Mutating a nanobody against a Limosilactobacillus XRE family regulator

The target was an XRE family transcriptional regulator from Limosilactobacillus, possibly just one domain of it. The binder was a 122-residue nanobody, numbered sequentially along its chain.

Target: MSELSYKERLKVQLMRNRELGLEPSSQKAIAEKFGLSRVYVGTVIENHQHGPKADEWRKKFAAYAGMEEG

Starting nanobody: QVQLQESGGGLVQAGGSLRLSCAASGNISSNNRMGWYRQAPGKEREFVASIVSAGYTHYADSVKGRFTISRDNAKNTVYLQMNSLKPEDTAVYYCAVFQLPKDNFLKLNVYWGQGTQVTVSS

The predicted pose of the binder on its target:
Amino acid sequence: MSELSYKERLKVQLMRNRELGLEPSSQKAIAEKFGLSRVYVGTVIENHQHGPKADEWRKKFAAYAGMEEG
Amino acid sequence: QVQLQESGGGLVQAGGSLRLSCAASGNISSNNRMGWYRQAPGKEREFVASIVSAGYTHYADSVKGRFTISRDNAKNTVYLQMNSLKPEDTAVYYCAVFQLPKDNFLKLNVYWGQGTQVTVSS
């Protein structure tokens, strides 16, 4: 089994949430939750944003989605 | 193996309040989501509310502003405070625990309680 990247695991978690009727089920829902633009959320998830703030957002996105990456 | 025990259901007048509890025991992972679903007679089970280990909450539109979900991570217990109850809230309420193993991200474990009856009379 290959290991999945952060973005791949988050996308799988969002898909699983959708299947179970749970939130968040999309990157849009993440953006709305944190008051961020969808473009910015996308760039953070794709690891195109760097630094302590982006690292903190990735942890918050994972925690909000119910993903164990911290 | 996770066991779930709901409590706190009953009969209440419209406009009243109830507080549901659900204690989880057994092999509980540190990364989990707990939630409440409900099923009224003749209807499909529907989502009510969920809360992740980090404390983020989500509510169905029909209960938002009236119900509050919370959890005590040390006791692996989730609560549902239901205020301003309506006859439409009458259902069996089911506790659920969702666990996604860290070492096998593709395997989702979902555990359900036996349910507790909530009846709201007009």

The site on the target included a helical stretch from Arg9 to Leu20, the following loop through Pro24, helical Lys33 and Phe34, and the tail from Ala63 onward. All structures and binding changes here were computed, not measured. Mutations were made in the nanobody, each time on the best design so far, called the baseline.

1. Leucine 108 to tyrosine, in CDR3, tied with the baseline on predicted affinity. Leucine had rested against target Leu20, and the longer tyrosine reached Arg16 as well. The added contact brought no clear benefit, so leucine stayed.

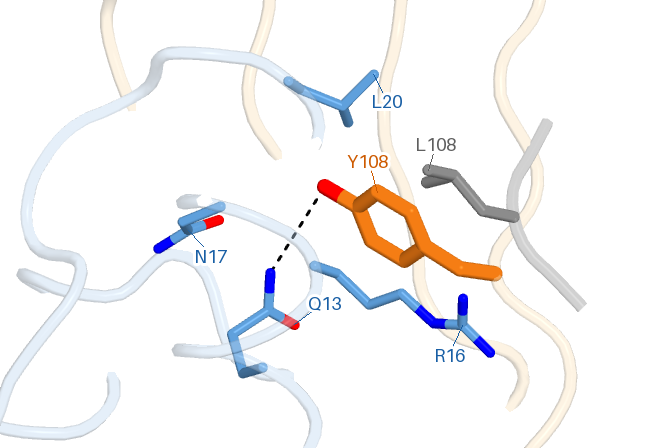
Leucine 108 to tyrosine near target Gln13, Arg16, Asn17 and Leu20, with the old side chain gray, the new one orange and target residues blue. Here and below, any dashes link polar atoms that lie close in one sampled model; the discussion ignores those that don't recur across predictions.

2. Arginine 33 to lysine (CDR1) with tyrosine 56 to phenylalanine (CDR2) gave a predicted verdict of impaired binding. Arg33 had touched target Leu22 and hydrogen-bonded to the backbone of Glu23 and Ala65, while Tyr56 lay against Lys33, Phe34, Ala63 and Tyr64. The mutant could not be placed reliably. Lysine may bridge backbone groups less well than arginine's forked tip, but neither mutation was tested alone.

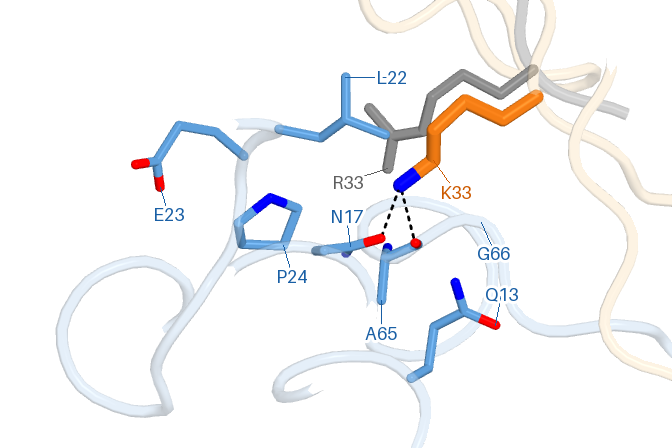
Arginine 33 to lysine, with target Leu22, Glu23, Ala65 and their neighbours.

3. Tyrosine 56 to leucine with phenylalanine 105 to tryptophan (CDR3) was predicted to bind more loosely than the baseline. Phe105 had sat against target Leu4 and Val12. No trustworthy complex emerged, so the cause could have been the missing ring at 56, the extra bulk at 105, or both.

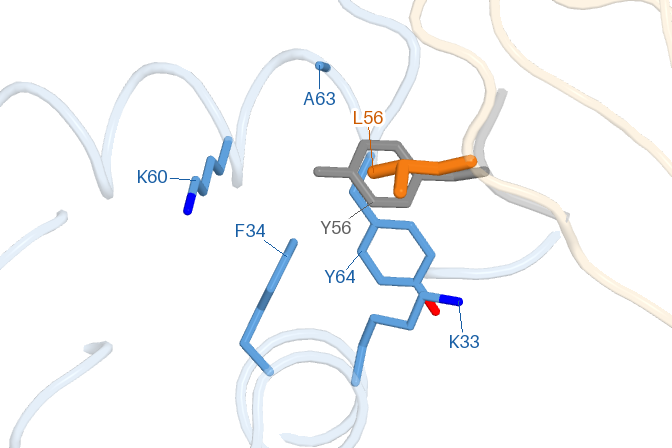
Tyrosine 56 to leucine, with target Lys33, Phe34, Ala63 and Tyr64.

4. Histidine 58 to arginine, in CDR2, was a predicted setback. Histidine had leaned on target Glu23, which might suggest a salt bridge for arginine, but the binding geometry became uncertain. Perhaps a compact ring suited the spot better than a long, charged chain.

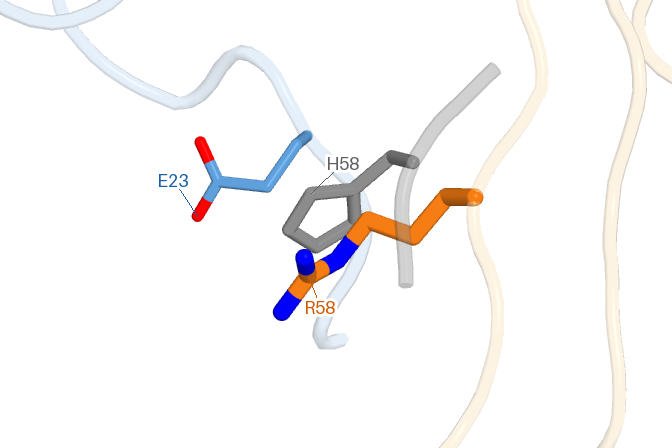
Histidine 58 to arginine beside target Glu23.

5. With tyrosine 56 to phenylalanine and phenylalanine 105 to tyrosine, modelled binding strength seemed level with the baseline. Both rings kept their partners, while binder Leu100 picked up target Gln13 and Leu108 picked up Arg16. The hydroxyl at 56 looked dispensable, casting more suspicion on the lysine in design 2. The baseline was unchanged.

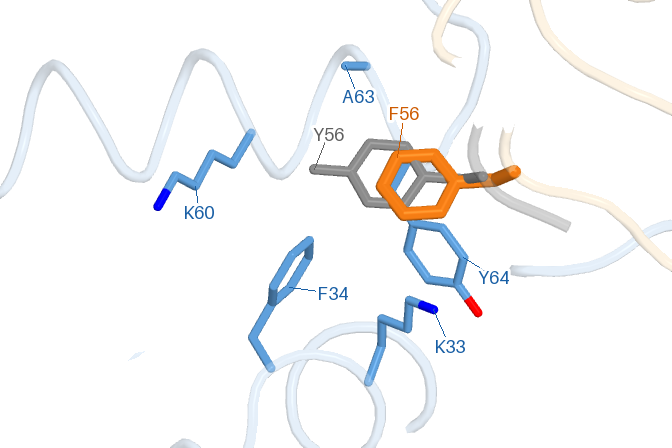
Tyrosine 56 to phenylalanine, with target Lys33, Phe34, Ala63 and Tyr64.

6. Serine 53 to glycine (CDR2) with asparagine 109 to aspartate (CDR3) lost to the baseline on predicted affinity. Neither original residue had touched the target consistently, and the mutant had no dependable placement. Contacts did not explain this loss, though altered loop flexibility or charge might.

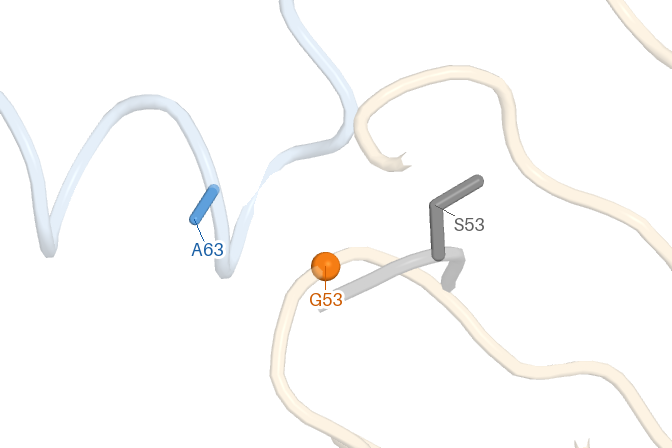
Serine 53 to glycine near target Ala63.

7. For histidine 58 to phenylalanine, the predicted verdict was a greatly improved binder. Where histidine had met only target Glu23, phenylalanine also reached Pro24 and Tyr64. Proline and tyrosine rings make good partners for a nonpolar aromatic, which probably explained the gain. It came despite lost hydrogen bonds from binder Arg33 and Tyr37 to the backbone of target Ala65 and Leu20, respectively. This became the baseline.

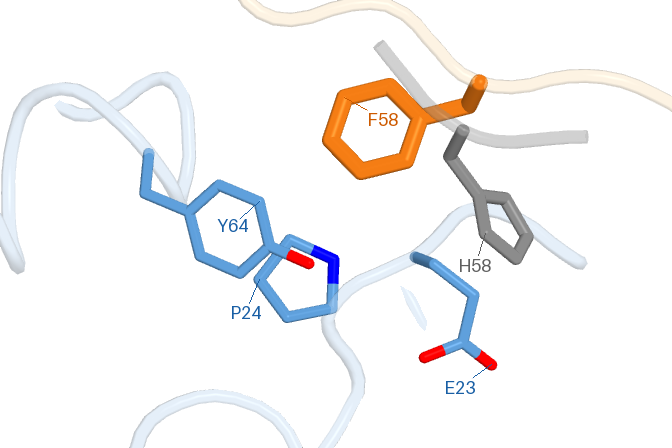
Histidine 58 to phenylalanine, with target Glu23, Pro24 and Tyr64.

8. Phenylalanine 105 to histidine likely loosened binding, according to the prediction. In this baseline phenylalanine lay against target Leu4 and Arg9, whereas histidine only grazed Val12. Binder Arg33 recovered its bond to Ala65, but that apparently could not offset a smaller, more polar ring.

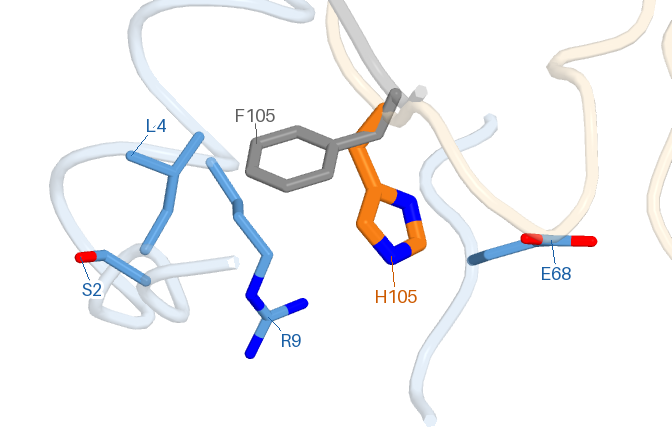
Phenylalanine 105 to histidine, with target Ser2, Leu4, Arg9 and Glu68.

9. Tyrosine 56 to asparagine with leucine 100 to glutamate (CDR3) was a large predicted setback. Tyr56 had covered the patch around target Phe34 and Tyr64, and Leu100 had touched Arg16. The mutant settled into no convincing arrangement. Both swaps removed hydrophobic surface, and their effects could not be separated.

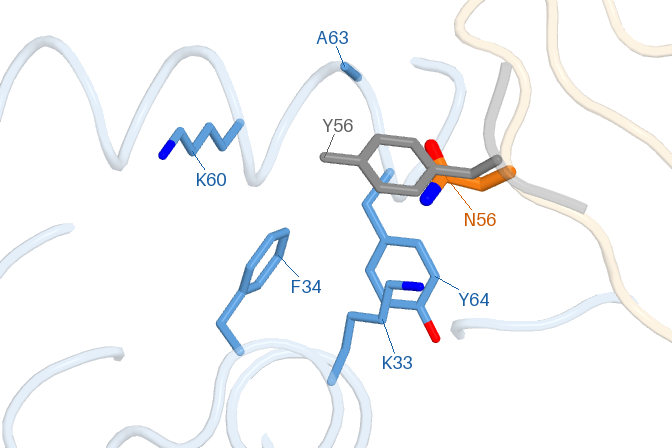
Tyrosine 56 to asparagine, with target Lys33, Phe34, Ala63 and Tyr64.

10. With leucine 108 to glutamine, computed binding strength seemed level with the baseline. Glutamine traded target Leu20 for Arg16, and binder Val110 moved onto Leu20, perhaps compensating. The mutation was not kept.

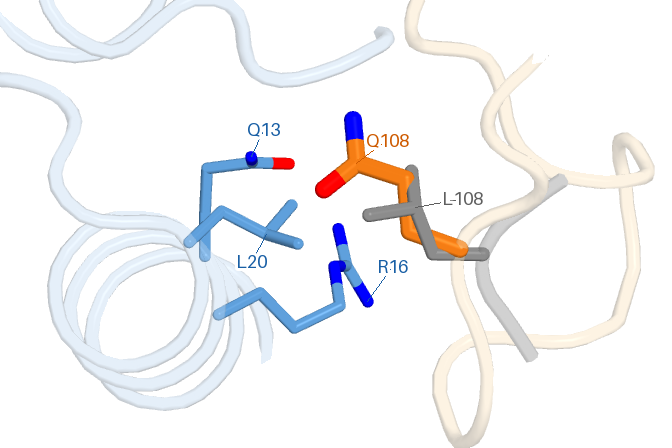
Leucine 108 to glutamine, with target Gln13, Arg16 and Leu20.

11. Leucine 108 to tyrosine, now alongside Phe58, beat the baseline on predicted affinity. As in design 1, the ring added target Arg16 to leucine's Leu20 contact, but this time it also hydrogen-bonded to Gln13. Phe58 may have shifted the nanobody enough to allow that bond, a reminder that a mutation's value can depend on its background. Tyr108 was carried forward.

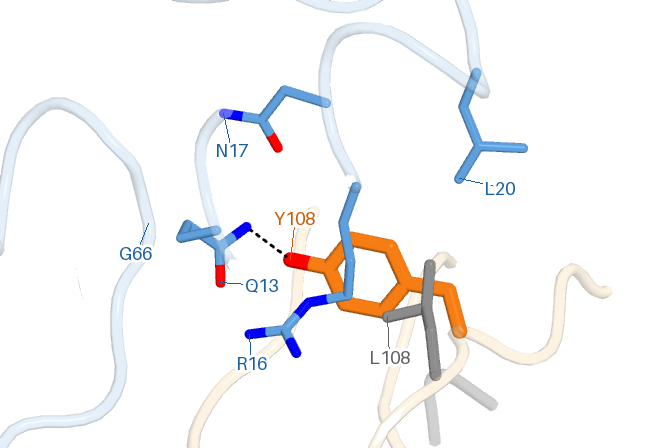
Leucine 108 to tyrosine, with target Gln13, Arg16, Asn17 and Leu20.

12. For leucine 100 to phenylalanine with tyrosine 108 to tryptophan, the predicted verdict was an equivalent binder. Phe100 added target Gln13 and Leu20 to its Arg16 contact, and Trp108 added Glu19 but lost the Gln13 hydrogen bond. Elsewhere, binder Lys102 formed a salt bridge with Glu68 and Phe105 gained Arg9, while Leu106 lost its backbone bond to Arg16. Gains and losses seemingly cancelled, and the baseline stood.

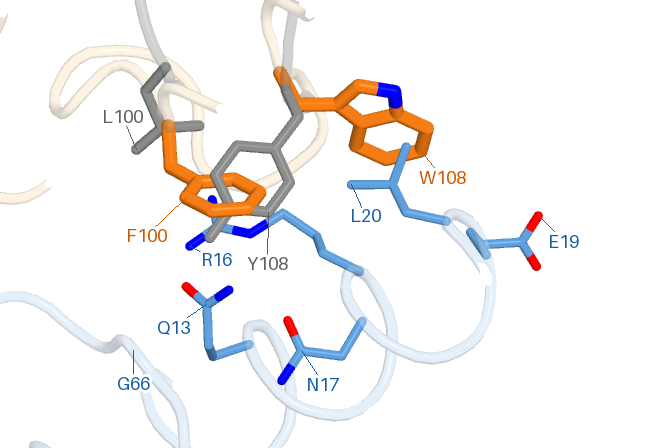
Tyrosine 108 to tryptophan and leucine 100 to phenylalanine, with target Gln13, Arg16, Glu19 and Leu20.

13. Tyrosine 56 to valine with leucine 106 to glycine (CDR3) was predicted to bind far more loosely, and its position on the target was unresolved. Valine was probably too short to span Tyr56's patch, and glycine may have slackened the loop where Leu106's backbone had bonded to target Arg16. Either could have been responsible.

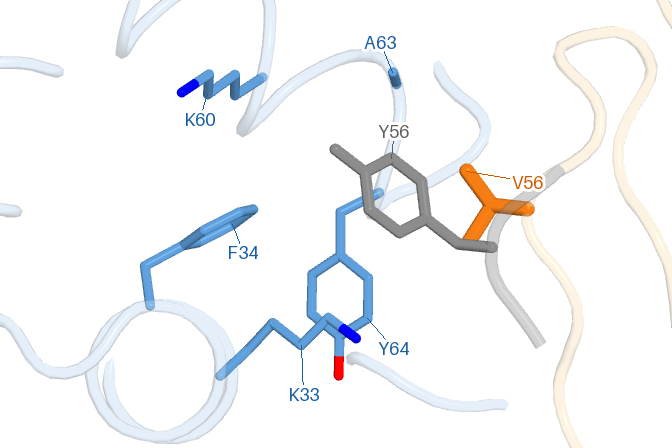
Tyrosine 56 to valine, with target Lys33, Phe34, Ala63 and Tyr64.

14. Tyrosine 56 to threonine was a large predicted setback. No credible complex remained to replace tyrosine's contacts with target Lys33, Phe34, Ala63 and Tyr64. This design isolated position 56, and since phenylalanine had been tolerated there, the ring was probably what mattered.

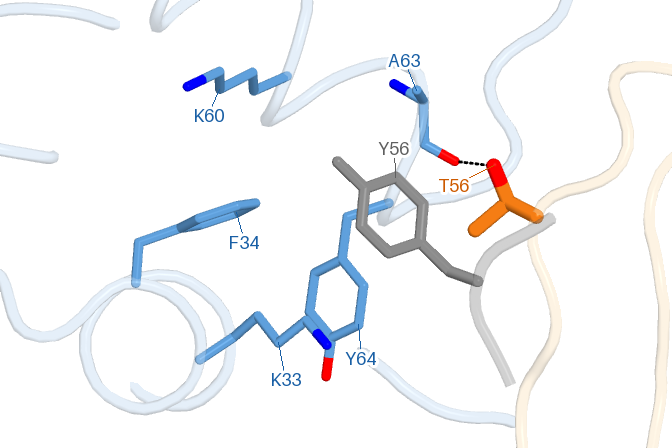
Tyrosine 56 to threonine, with target Lys33, Phe34, Ala63 and Tyr64.

15. With serine 30 to glycine (CDR1) and leucine 100 to isoleucine, modelled binding strength seemed higher than the baseline's. Position 30 had no lasting contact before or after. Ile100 kept target Arg16 and added Met67, a natural hydrophobic partner. Binder Phe105 gained Arg9, Val12 and Arg16, while Leu106 lost its backbone bond to Arg16. CDR3 may have settled in better, but neither mutation could be credited alone. Both were kept.

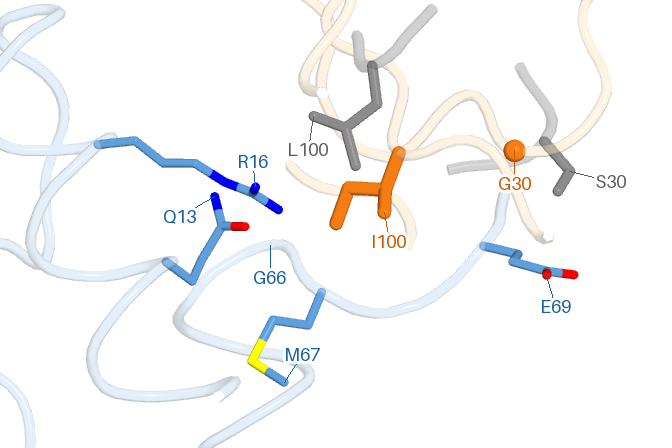
Leucine 100 to isoleucine and serine 30 to glycine, with target Gln13, Arg16 and Met67.

16. Arginine 33 to tyrosine lost heavily to the baseline on predicted affinity. Tyrosine kept the contact with target Leu22 and the bonds to the Glu23 and Ala65 backbone. It even added a hydrogen bond to Asn17 and contacts with Ala65 and Gly66, so the contacts did not explain the drop. Arginine's particular shape and charge together may have mattered.

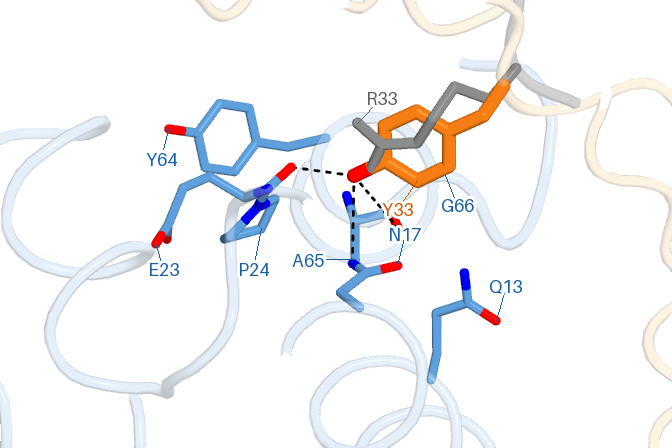
Arginine 33 to tyrosine, with target Asn17, Glu23, Ala65 and Gly66.

17. For asparagine 32 to arginine, in CDR1, the predicted verdict was an equivalent binder. Neither residue engaged the target steadily, so the added charge apparently found no use for the acidic tail at Glu68 and Glu69. Asparagine stayed.

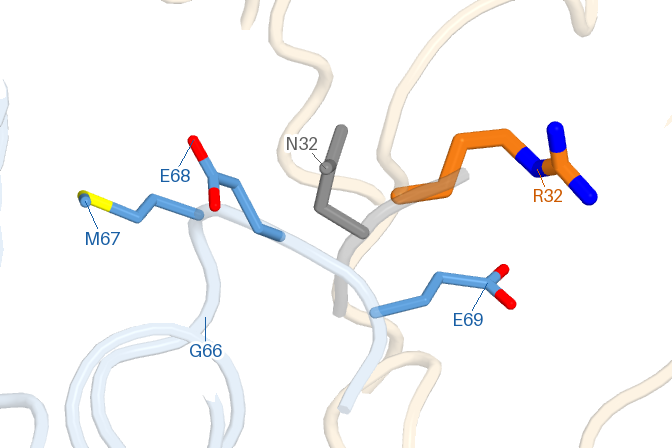
Asparagine 32 to arginine, with target Gly66, Met67, Glu68 and Glu69.

18. Phenylalanine 105 to glutamine was predicted to bind more loosely than the baseline. Glutamine kept the backbone bond to target Arg16 and added one to Leu4's backbone, but gave up the ring's packing against Arg9, Val12, Arg16 and Met67. Binder Leu106 also lost Val12. New contacts from binder Lys107 to Arg16 and Tyr108 to Gln13 apparently could not replace that buried surface.

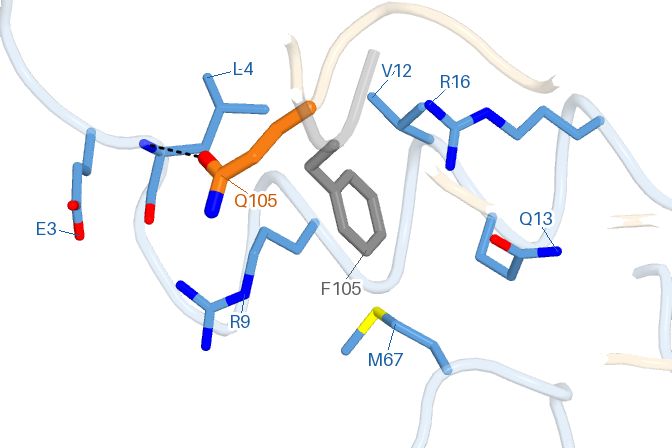
Phenylalanine 105 to glutamine, with target Leu4, Arg9, Val12, Arg16 and Met67.

The best was design 15, carrying Gly30, Phe58, Ile100 and Tyr108. It had a confidently modelled interface and was predicted to bind far better than the start.

Final nanobody: QVQLQESGGGLVQAGGSLRLSCAASGNISGNNRMGWYRQAPGKEREFVASIVSAGYTFYADSVKGRFTISRDNAKNTVYLQMNSLKPEDTAVYYCAVFQIPKDNFLKYNVYWGQGTQVTVSS

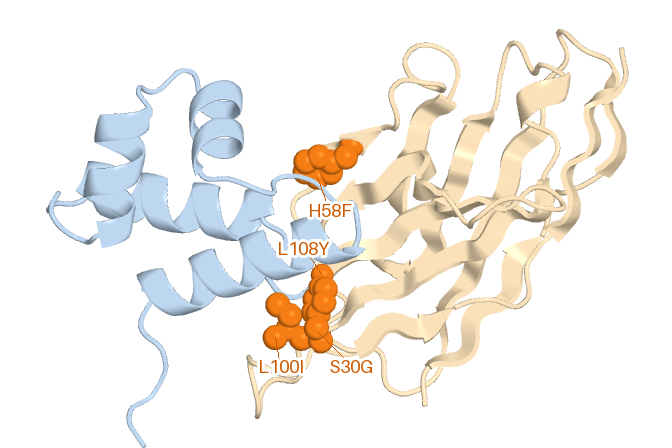
The final complex, with the target pale blue, the binder pale orange and side chains that differ from the start as orange spheres.

For this target, the predictions favored aromatic rings in CDR2: tyrosine or probably phenylalanine at 56 against target Lys33, Phe34, Ala63 and Tyr64, and phenylalanine at 58 against Glu23, Pro24 and Tyr64. They favored arginine at 33, bonded to the target's backbone, with binder Tyr37, Phe47 and Phe98 gathered around target Leu20 and Leu22. In CDR3 they favored phenylalanine at 105 over Arg9, Val12, Arg16 and Met67, and tyrosine at 108 where it could bond to Gln13. Isoleucine suited 100, though it was only tested together with Gly30.

The predictions argued against nonaromatic residues at 56, histidine or glutamine at 105, arginine at 58, and replacing Arg33. Placing a charge near an opposite one brought no predicted gain, and extra contacts did not guarantee one either.